# A nanobody against a four-helix bundle copper-binding protein

An aspartate near the end of a helix is the landmark of this site: side chains from the nanobody's CDR1, CDR2 and framework all converge on it. It belongs to a four-helix bundle copper-binding protein from Planctomycetia, and the sequence here may be a single domain of that protein. Every structure is a prediction, and every outcome is judged from the modelled interface rather than measured.

Target: MDRRNLLGALGAGAAGLVALGGTALAQQPHDHGKALDDCREVCGKAAHHCLEQLRKGGPNAEAHARAHEMTMDCQRFCSLAIDLTSSASPVAHHAHAACAEVCKECGEACDKVAGDKVMQDCAKTCREAEKHCRMMAKAGGHAH

Starting nanobody: EVQLVESGGGLVQAGGSLRLSCVASGITNGLDYMAWYRQPPGNERDWVATISDIGTSYADSVKGRFTVSRDNAKNTLYLQMNSLEPEDTATYYCWDPDLEIWGQGTLVTVSS

This is the structural model for those sequences.
């Protein structure tokens, strides 16, 4: 009669009551996480694009070099904010606040590369991620 | 058909002011991303300013002198340029990365 599945006993006791509330609330962080995942992916593509443009020796070398630095850093901050949100960390709002500022600076660095759709797509995506990060930082910033 | 038409350029003395307009037809982005670029004679296009639903951003060379704004009722993007310098001489363009279109540009010439 001993149940070695203590997890199974918790599942059986909570199945009727917890399934309605807990699972519905957990889905909303995925929508905010998607904005940061998209930013990380687009920044990765933009970073590689910057290296290819620099290798060709074309115009805008300074703008591409700066944008490469910022897109690499933006990926790092997005990853941190995603990780802390996924773990339900009580300090995740600090990562979102910092990520918002980095996304803003990354968007500006990408904007400086004129007429380049890859970079302008990155700038737009960074601006969208900045918006979501600011909302997440405010939502979690006060223990009221 | 989507079009961007810039206007308001002209010849102005250093220290003067101009207001540029960019009228968008077929675009209703609300607080979406829009930008101003400029192309000095013989050079590449440089970023000037961006407006989005979270605010505005400016190139360092124009901070405190230029202001970007928008009138949604007229589908018009503005660039107010104060304290103009000869280095501001360029053709000014508005840009929307989702549409990948430039306007025809409007020429600003700042004389010393």
């Amino acid at each position: 009669m001993d149940r070695r599945n203590l997890l199974g006993a918790l599942g059986a006791g909570a199945a009727g009551l917890v399934a309605l509330g807990g699972t519905a609330l957990a889905q909303q962080p995925h929508d905010h996480g998607k904005a940061l995942d998209d930013c990380r992916e687009v920044c990765g593509k933009a970073a590689h694009h910057c290296l290819e443009q620099l290798r060709k020796g074309g115009p805008n070398a300074e703008a591409h070099a700066r944008a490469h630095e910022m897109t690499m850093d933006c990926q790092r901050f997005c990853s941190l904010a995603i990780d802390l949100t996924s773990s339900a960390s009580p300090v995740a709002h600090h990562a979102h606040a910092a990520c918002a500022e980095v996304c803003k600076e990354c968007g500006e660095a990408c904007d400086k590369v004129a007429g380049d759709k890859v970079m302008q797509d990155c700038a737009k995506t960074c601006r969208e991620a900045e918006k979501h990060c600011r909302m997440m930082a405010k939502a979690g910033g006060h223990a009221h | 058909e989507v079009q961007l038409v810039e206007s308001g350029g002209g010849l102005v003395q250093a220290g003067g002011s101009l207001r540029l307009s960019c009228v968008a037809s077929g675009i209703t982005n609300g607080l979406d991303y829009m930008a101003w670029y400029r192309q000095p004679p013989g050079n590449e296009r440089d970023w000037v300013a961006t407006i989005s639903d979270i605010g505005t951003s400016y190139a360092d060379s124009v901070k405190g002198r230029f202001t970007v704004s928008r009138d949604n009722a007229k589908n018009t993007l503005y660039l107010q340029m104060n304290s103009l310098e000869p280095e501001d001489t360029a053709t000014y363009y508005c840009w929307d990365p989702d549409l990948e279109i430039w306007g025809q540009g409007t020429l600003v010439t700042v004389s010393s």

Numbering is sequential along each chain, with no antibody scheme. The aspartate is target D111, which accepts hydrogen bonds from binder Y33 and T50, and through its backbone from Y37. Binder W47 rests against it and its neighbors E108 and K112. A short loop leads on to the next helix, where CDR3 meets target K117, Q120 and K124, and CDR2 meets R127 and K131.

Each variant is made from, and compared with, the parent, meaning the best design up to that point.

## Between the helices and along CDR3

Y33->L, in CDR1, is a far poorer predicted binder. The tyrosine spans both target helices, with its hydroxyl bonded to D111 and its ring against A123, K124 and R127. Leucine is shorter and cannot donate a side-chain hydrogen bond, which may be why the model finds no reliable placement for the variant.

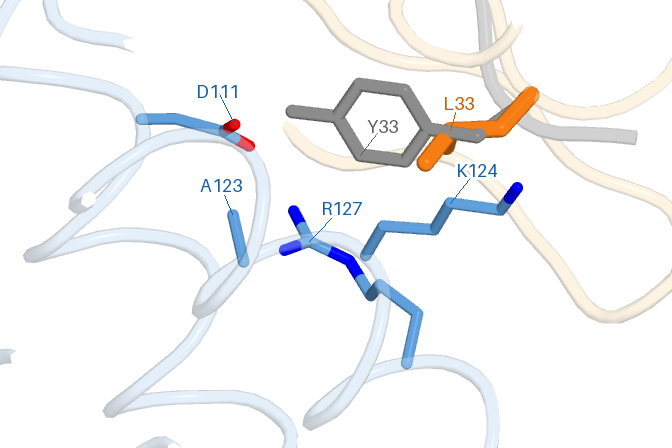
Y33->L laid onto the parent's pose beside target D111, A123, K124 and R127, with the old side chain gray, the new one orange and target residues blue. The close-ups each come from a single predicted structure, whose polar contacts are dashed; a bond that most other predictions lack is treated as absent in the text.

P97->Y with D98->E, both in CDR3, is predicted to be harmless but no help. The proline lies against target Q120, whereas the tyrosine bonds to D111 in a shifted pose, and Y33 loses its own bond to that aspartate. Position 98 trades a salt bridge with K124 for a faint touch, and binder E100 moves near the like-charged D121. The new contacts may simply offset the lost ones, and the parent stays.

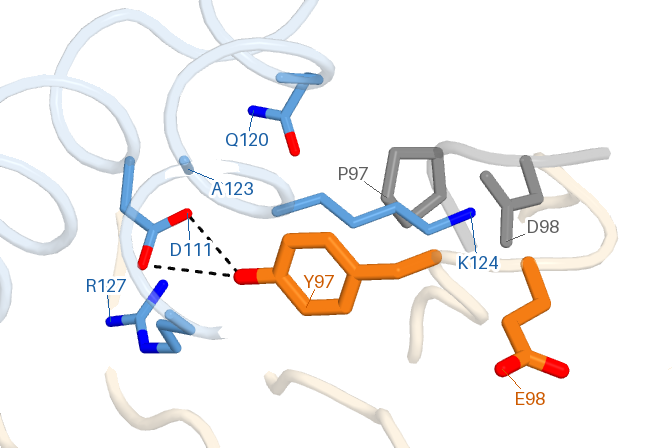
P97->Y and D98->E, with target D111, Q120, A123, K124 and R127.

With D53->E in CDR2 and D98->E together, the modelled interface deteriorates sharply. In the parent these aspartates form salt bridges with target K131 and K124, respectively. Both changes keep the charge and add a methylene, yet the variant cannot be docked with confidence. D98->E was tolerated in the previous pairing, which casts suspicion on position 53, but neither change is tested alone.

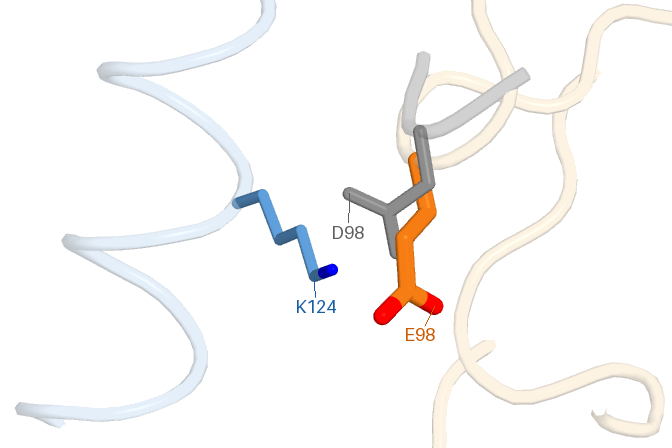
D98->E laid onto the parent's pose, next to target K124.

E100->D, in CDR3, ranks worse. The glutamate lies along target K117 and forms a salt bridge with it, while the shorter aspartate only grazes the lysine. Lost reach is the likely cause, and a new hydrogen bond from binder Y33 to R127 does not make up for it.

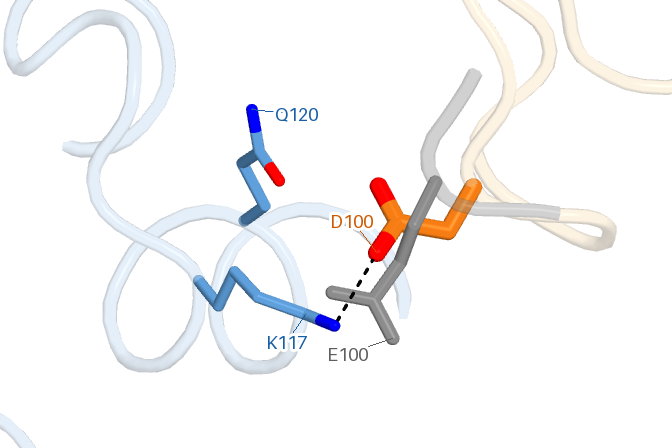
E100->D near target K117 and Q120, with the parent laid onto the new pose.

## Around target R127 and D121

I54->S, in CDR2, is computed to be favorable and becomes the parent. Isoleucine contacts target R127, E130 and K131, while serine keeps only R127, and binder Y33 gains a hydrogen bond to that arginine. A branched hydrophobic group may sit awkwardly on this charged stretch of helix, although the contacts do not establish that.

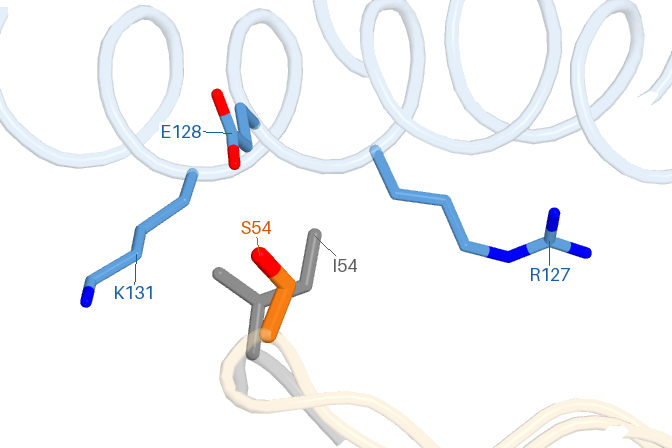
I54->S near target R127, E128 and K131, with the parent laid onto the new pose.

Y33->M ranks far worse, with no dependable pose. The parent's tyrosine now bonds to both target D111 and R127 while lying against A123 and K124. Methionine offers length and flexibility but neither a ring nor a hydroxyl, so hydrophobic bulk alone seems insufficient.

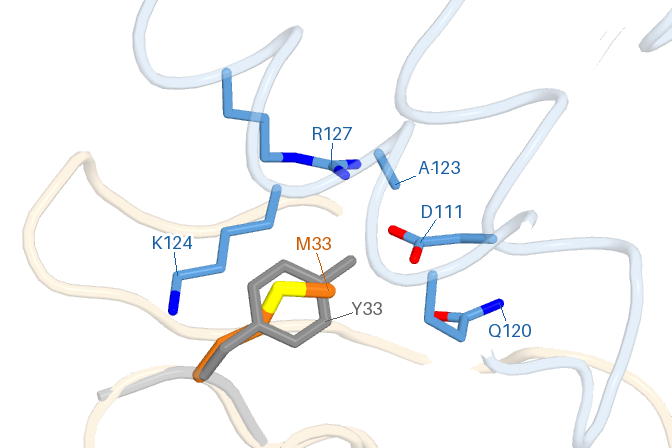
Y33->M laid onto the parent's pose, among target D111, Q120, A123, K124 and R127.

P97->N improves the modelled interface and is carried forward. Proline touches target Q120 and bonds to K117 through its backbone. Asparagine lies against both and adds a hydrogen bond to D121. Its compact amide can donate to a carboxylate, as proline cannot, which plausibly suits this polar start of the helix.

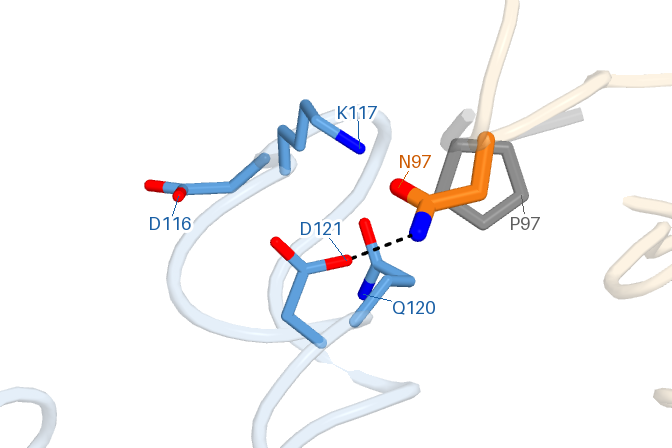
P97->N with target D116, K117, Q120 and D121.

S54->Y leaves the ranking about where it was, so serine stays. In the current parent, serine only brushes target R127 and E128. Tyrosine lies against both and hydrogen-bonds to E128, and the backbone of binder N97 gains a bond to K117. There is evidently room for a large residue, but the added contacts bring no predicted benefit.

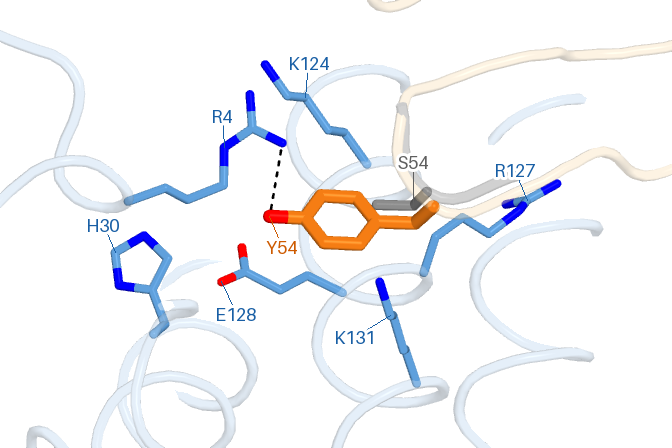
S54->Y near target K124, R127, E128 and K131.

N97->W is a much poorer predicted binder. Tryptophan keeps a hydrogen bond to target D121 and contact with Q120, but leaves K117 for K124. Elsewhere, binder W95 moves from G115 to Q120, Y33 loses Q120, and E100 regains its salt bridge with K117. Bonding to D121 is therefore not enough, and the large indole may unsettle the surrounding fit.

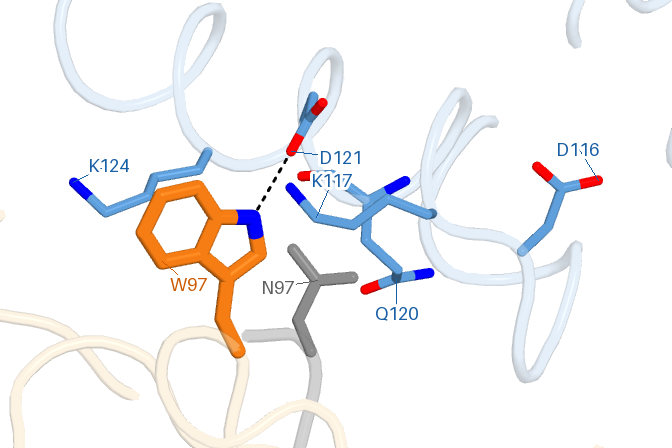
N97->W with target D116, K117, Q120, D121 and K124.

T50->E in CDR2, combined with N97->L, is predicted to be very harmful. Position 50 gives up its hydrogen bond to target D111 for a salt bridge with R127, while leucine touches K117, Q120 and D121 without the asparagine's bond. Binder Y33 also loses D111, and D32 in CDR1 loses a salt bridge with K124, despite a new one between binder D46 and target K112. A carboxylate beside D111 could be repelled, and leucine is an unlikely partner for D121, but their effects cannot be separated.

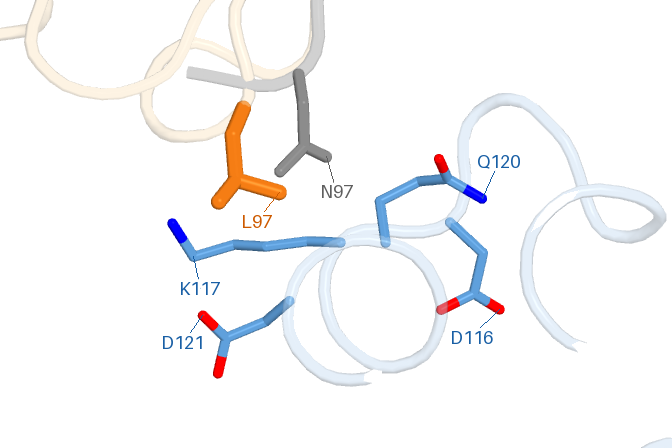
N97->L with target D116, K117, Q120 and D121.

## The CDR2 side of the interface

S54->K is computed to be neutral and is not kept. Where serine skims target R127 and E128, lysine contacts K124 and forms a salt bridge with E128, while binder Y33 loses touch with A123. An ion pair at the edge of an interface competes with water, which could explain why it adds so little.

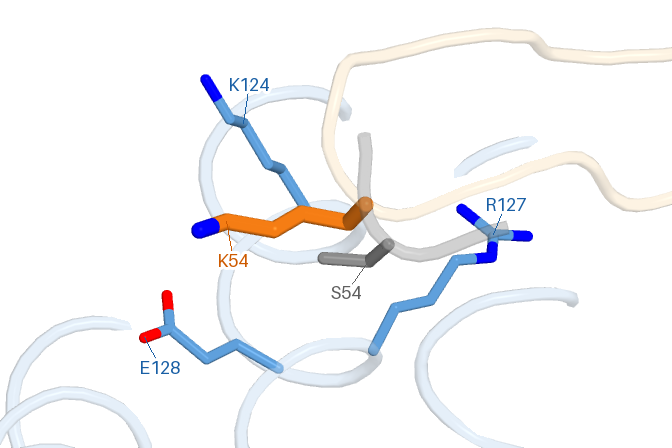
S54->K with target K124, R127 and E128.

S54->L with D98->G ranks about level with the parent, which is retained. Leucine sits more fully against target R127 and E128 than serine does. In this parent D98 has only a marginal contact with K117, as does the glycine replacing it. Since leucine is tolerated here, the earlier gain from removing isoleucine is hard to attribute to hydrophobicity alone.

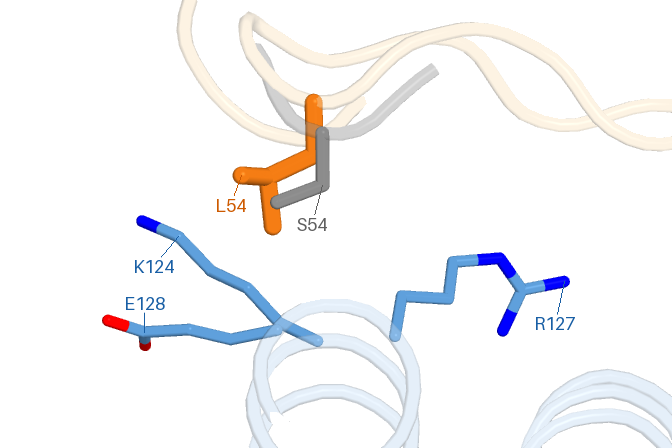
S54->L with target K124, R127 and E128.

S57->R, also in CDR2, leaves the modelled interface no better or worse and is set aside. Serine, which bonded to target E108 in the starting design, now lies against R127 and bonds to it. Arginine instead reaches G107 and E108, forms a salt bridge with D111 and bonds to the backbone of A123. Binder S54 gains bonds to R127 and E128, while Y33 loses its bond to R127. One polar network appears to replace another of similar worth.

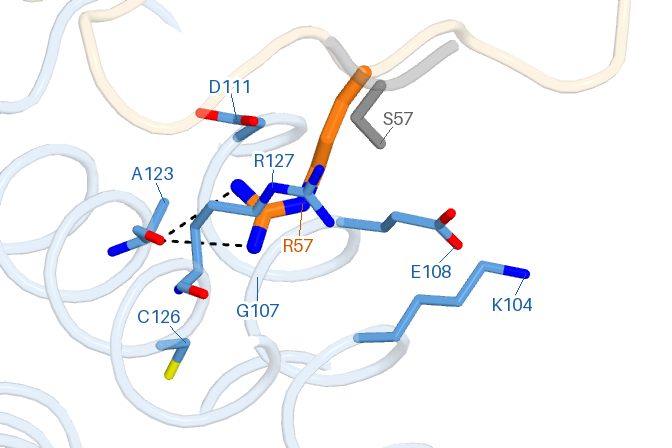
S57->R among target G107, E108, D111, A123 and R127.

S57->L with E100->G is computed to be strongly unfavorable. The nanobody adopts a different pose, with leucine against target G115 and K117, far from the serine's partner R127. Glycine gives up the glutamate's contact with K117 and merely grazes K56. Each change removes a polar side chain from a charged patch, and either could be responsible.

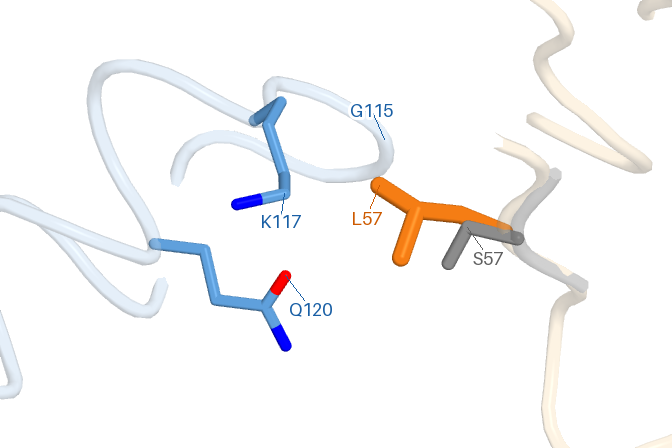
S57->L near target G115, K117 and Q120, with the parent laid onto the new pose.

## Beside target D111 and K124

T50->S with L99->R, in CDR3, is a better predicted binder and becomes the parent. Serine keeps the threonine's hydrogen bond to target D111 while shedding a methyl group. Neither leucine nor arginine at position 99 makes a consistent contact with the target. The contacts do not explain the gain, and neither change can take the credit alone.

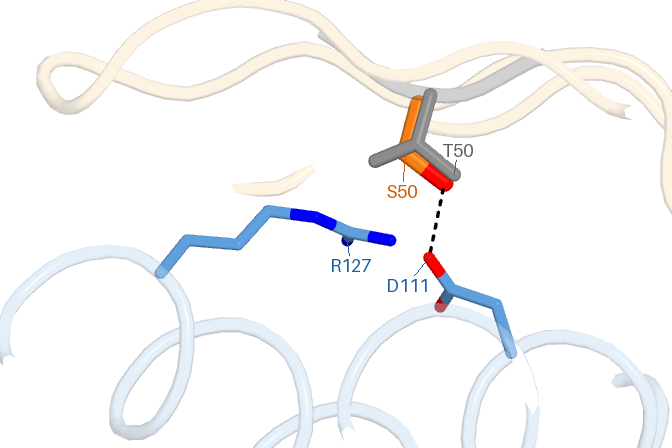
T50->S with target D111 and R127.

Y33->F ranks far worse, and the model cannot settle on a binding mode. The tyrosine bonds to target D111 and R127 and lies against Q120, A123 and K124. Phenylalanine keeps the ring and lacks only the hydroxyl, so this variant points most directly to the importance of that group, in agreement with leucine and methionine.

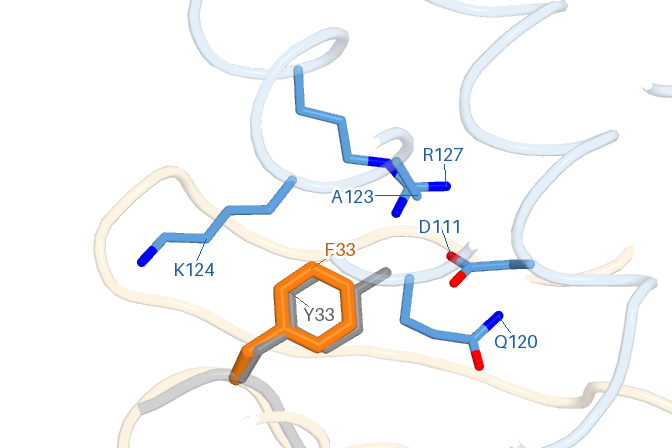
Y33->F laid onto the parent's pose, among target D111, Q120, A123, K124 and R127.

D32->Y, next door in CDR1, is predicted to be severely harmful and also yields no trustworthy pose. The aspartate forms a salt bridge with target K124, which a neutral tyrosine cannot replace. Lost charge, added bulk or both may account for the result.

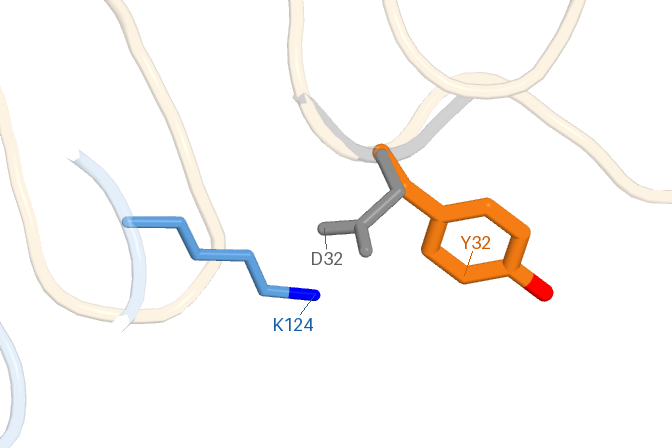
D32->Y laid onto the parent's pose, next to target K124.

## The complex as a whole

The best design carries I54->S, P97->N, T50->S and L99->R. It ranks far better than the starting nanobody, and its interface is predicted with confidence.

Final nanobody: EVQLVESGGGLVQAGGSLRLSCVASGITNGLDYMAWYRQPPGNERDWVASISDSGTSYADSVKGRFTVSRDNAKNTLYLQMNSLEPEDTATYYCWDNDREIWGQGTLVTVSS

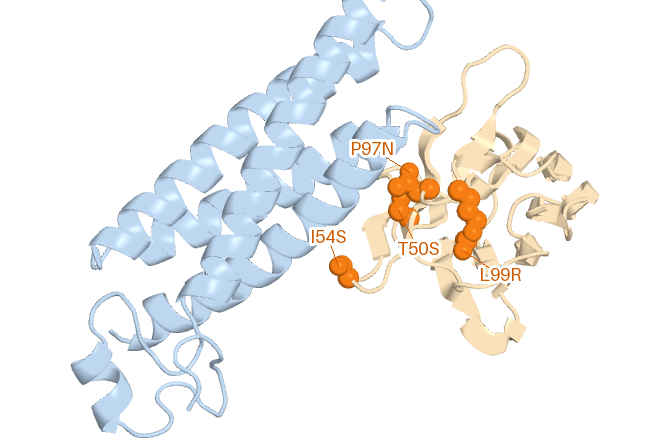
The final complex, with the target pale blue, the binder pale orange and the side chains that differ from the start shown as orange spheres.

## What the target wants

The predictions favor hydroxyl groups directed at target D111. Binder Y33 is the clearest requirement, linking D111 to R127 with its ring against Q120, A123 and K124, and none of the nonpolar replacements tried preserves a reliable pose. Position 50 suits a small hydroxyl residue. Framework Y37, W47 and W102, with W95 in CDR3, supply aromatic contacts from E108 through G115, though none of them is varied.

On the next helix, the predictions favor aspartate at binder position 32 opposite K124, asparagine at 97 beside D121, and glutamate rather than aspartate at 100 to reach K117. Position 57 accepts serine or arginine. Position 54 prefers serine to isoleucine but is otherwise permissive, and extra contacts with E128 earn no predicted gain.

The changes to avoid are removing the Y33 hydroxyl, placing tyrosine at 32 or tryptophan at 97, and shortening E100. The pairs D53->E with D98->E, T50->E with N97->L, and S57->L with E100->G are also disfavored, although their individual changes remain unresolved.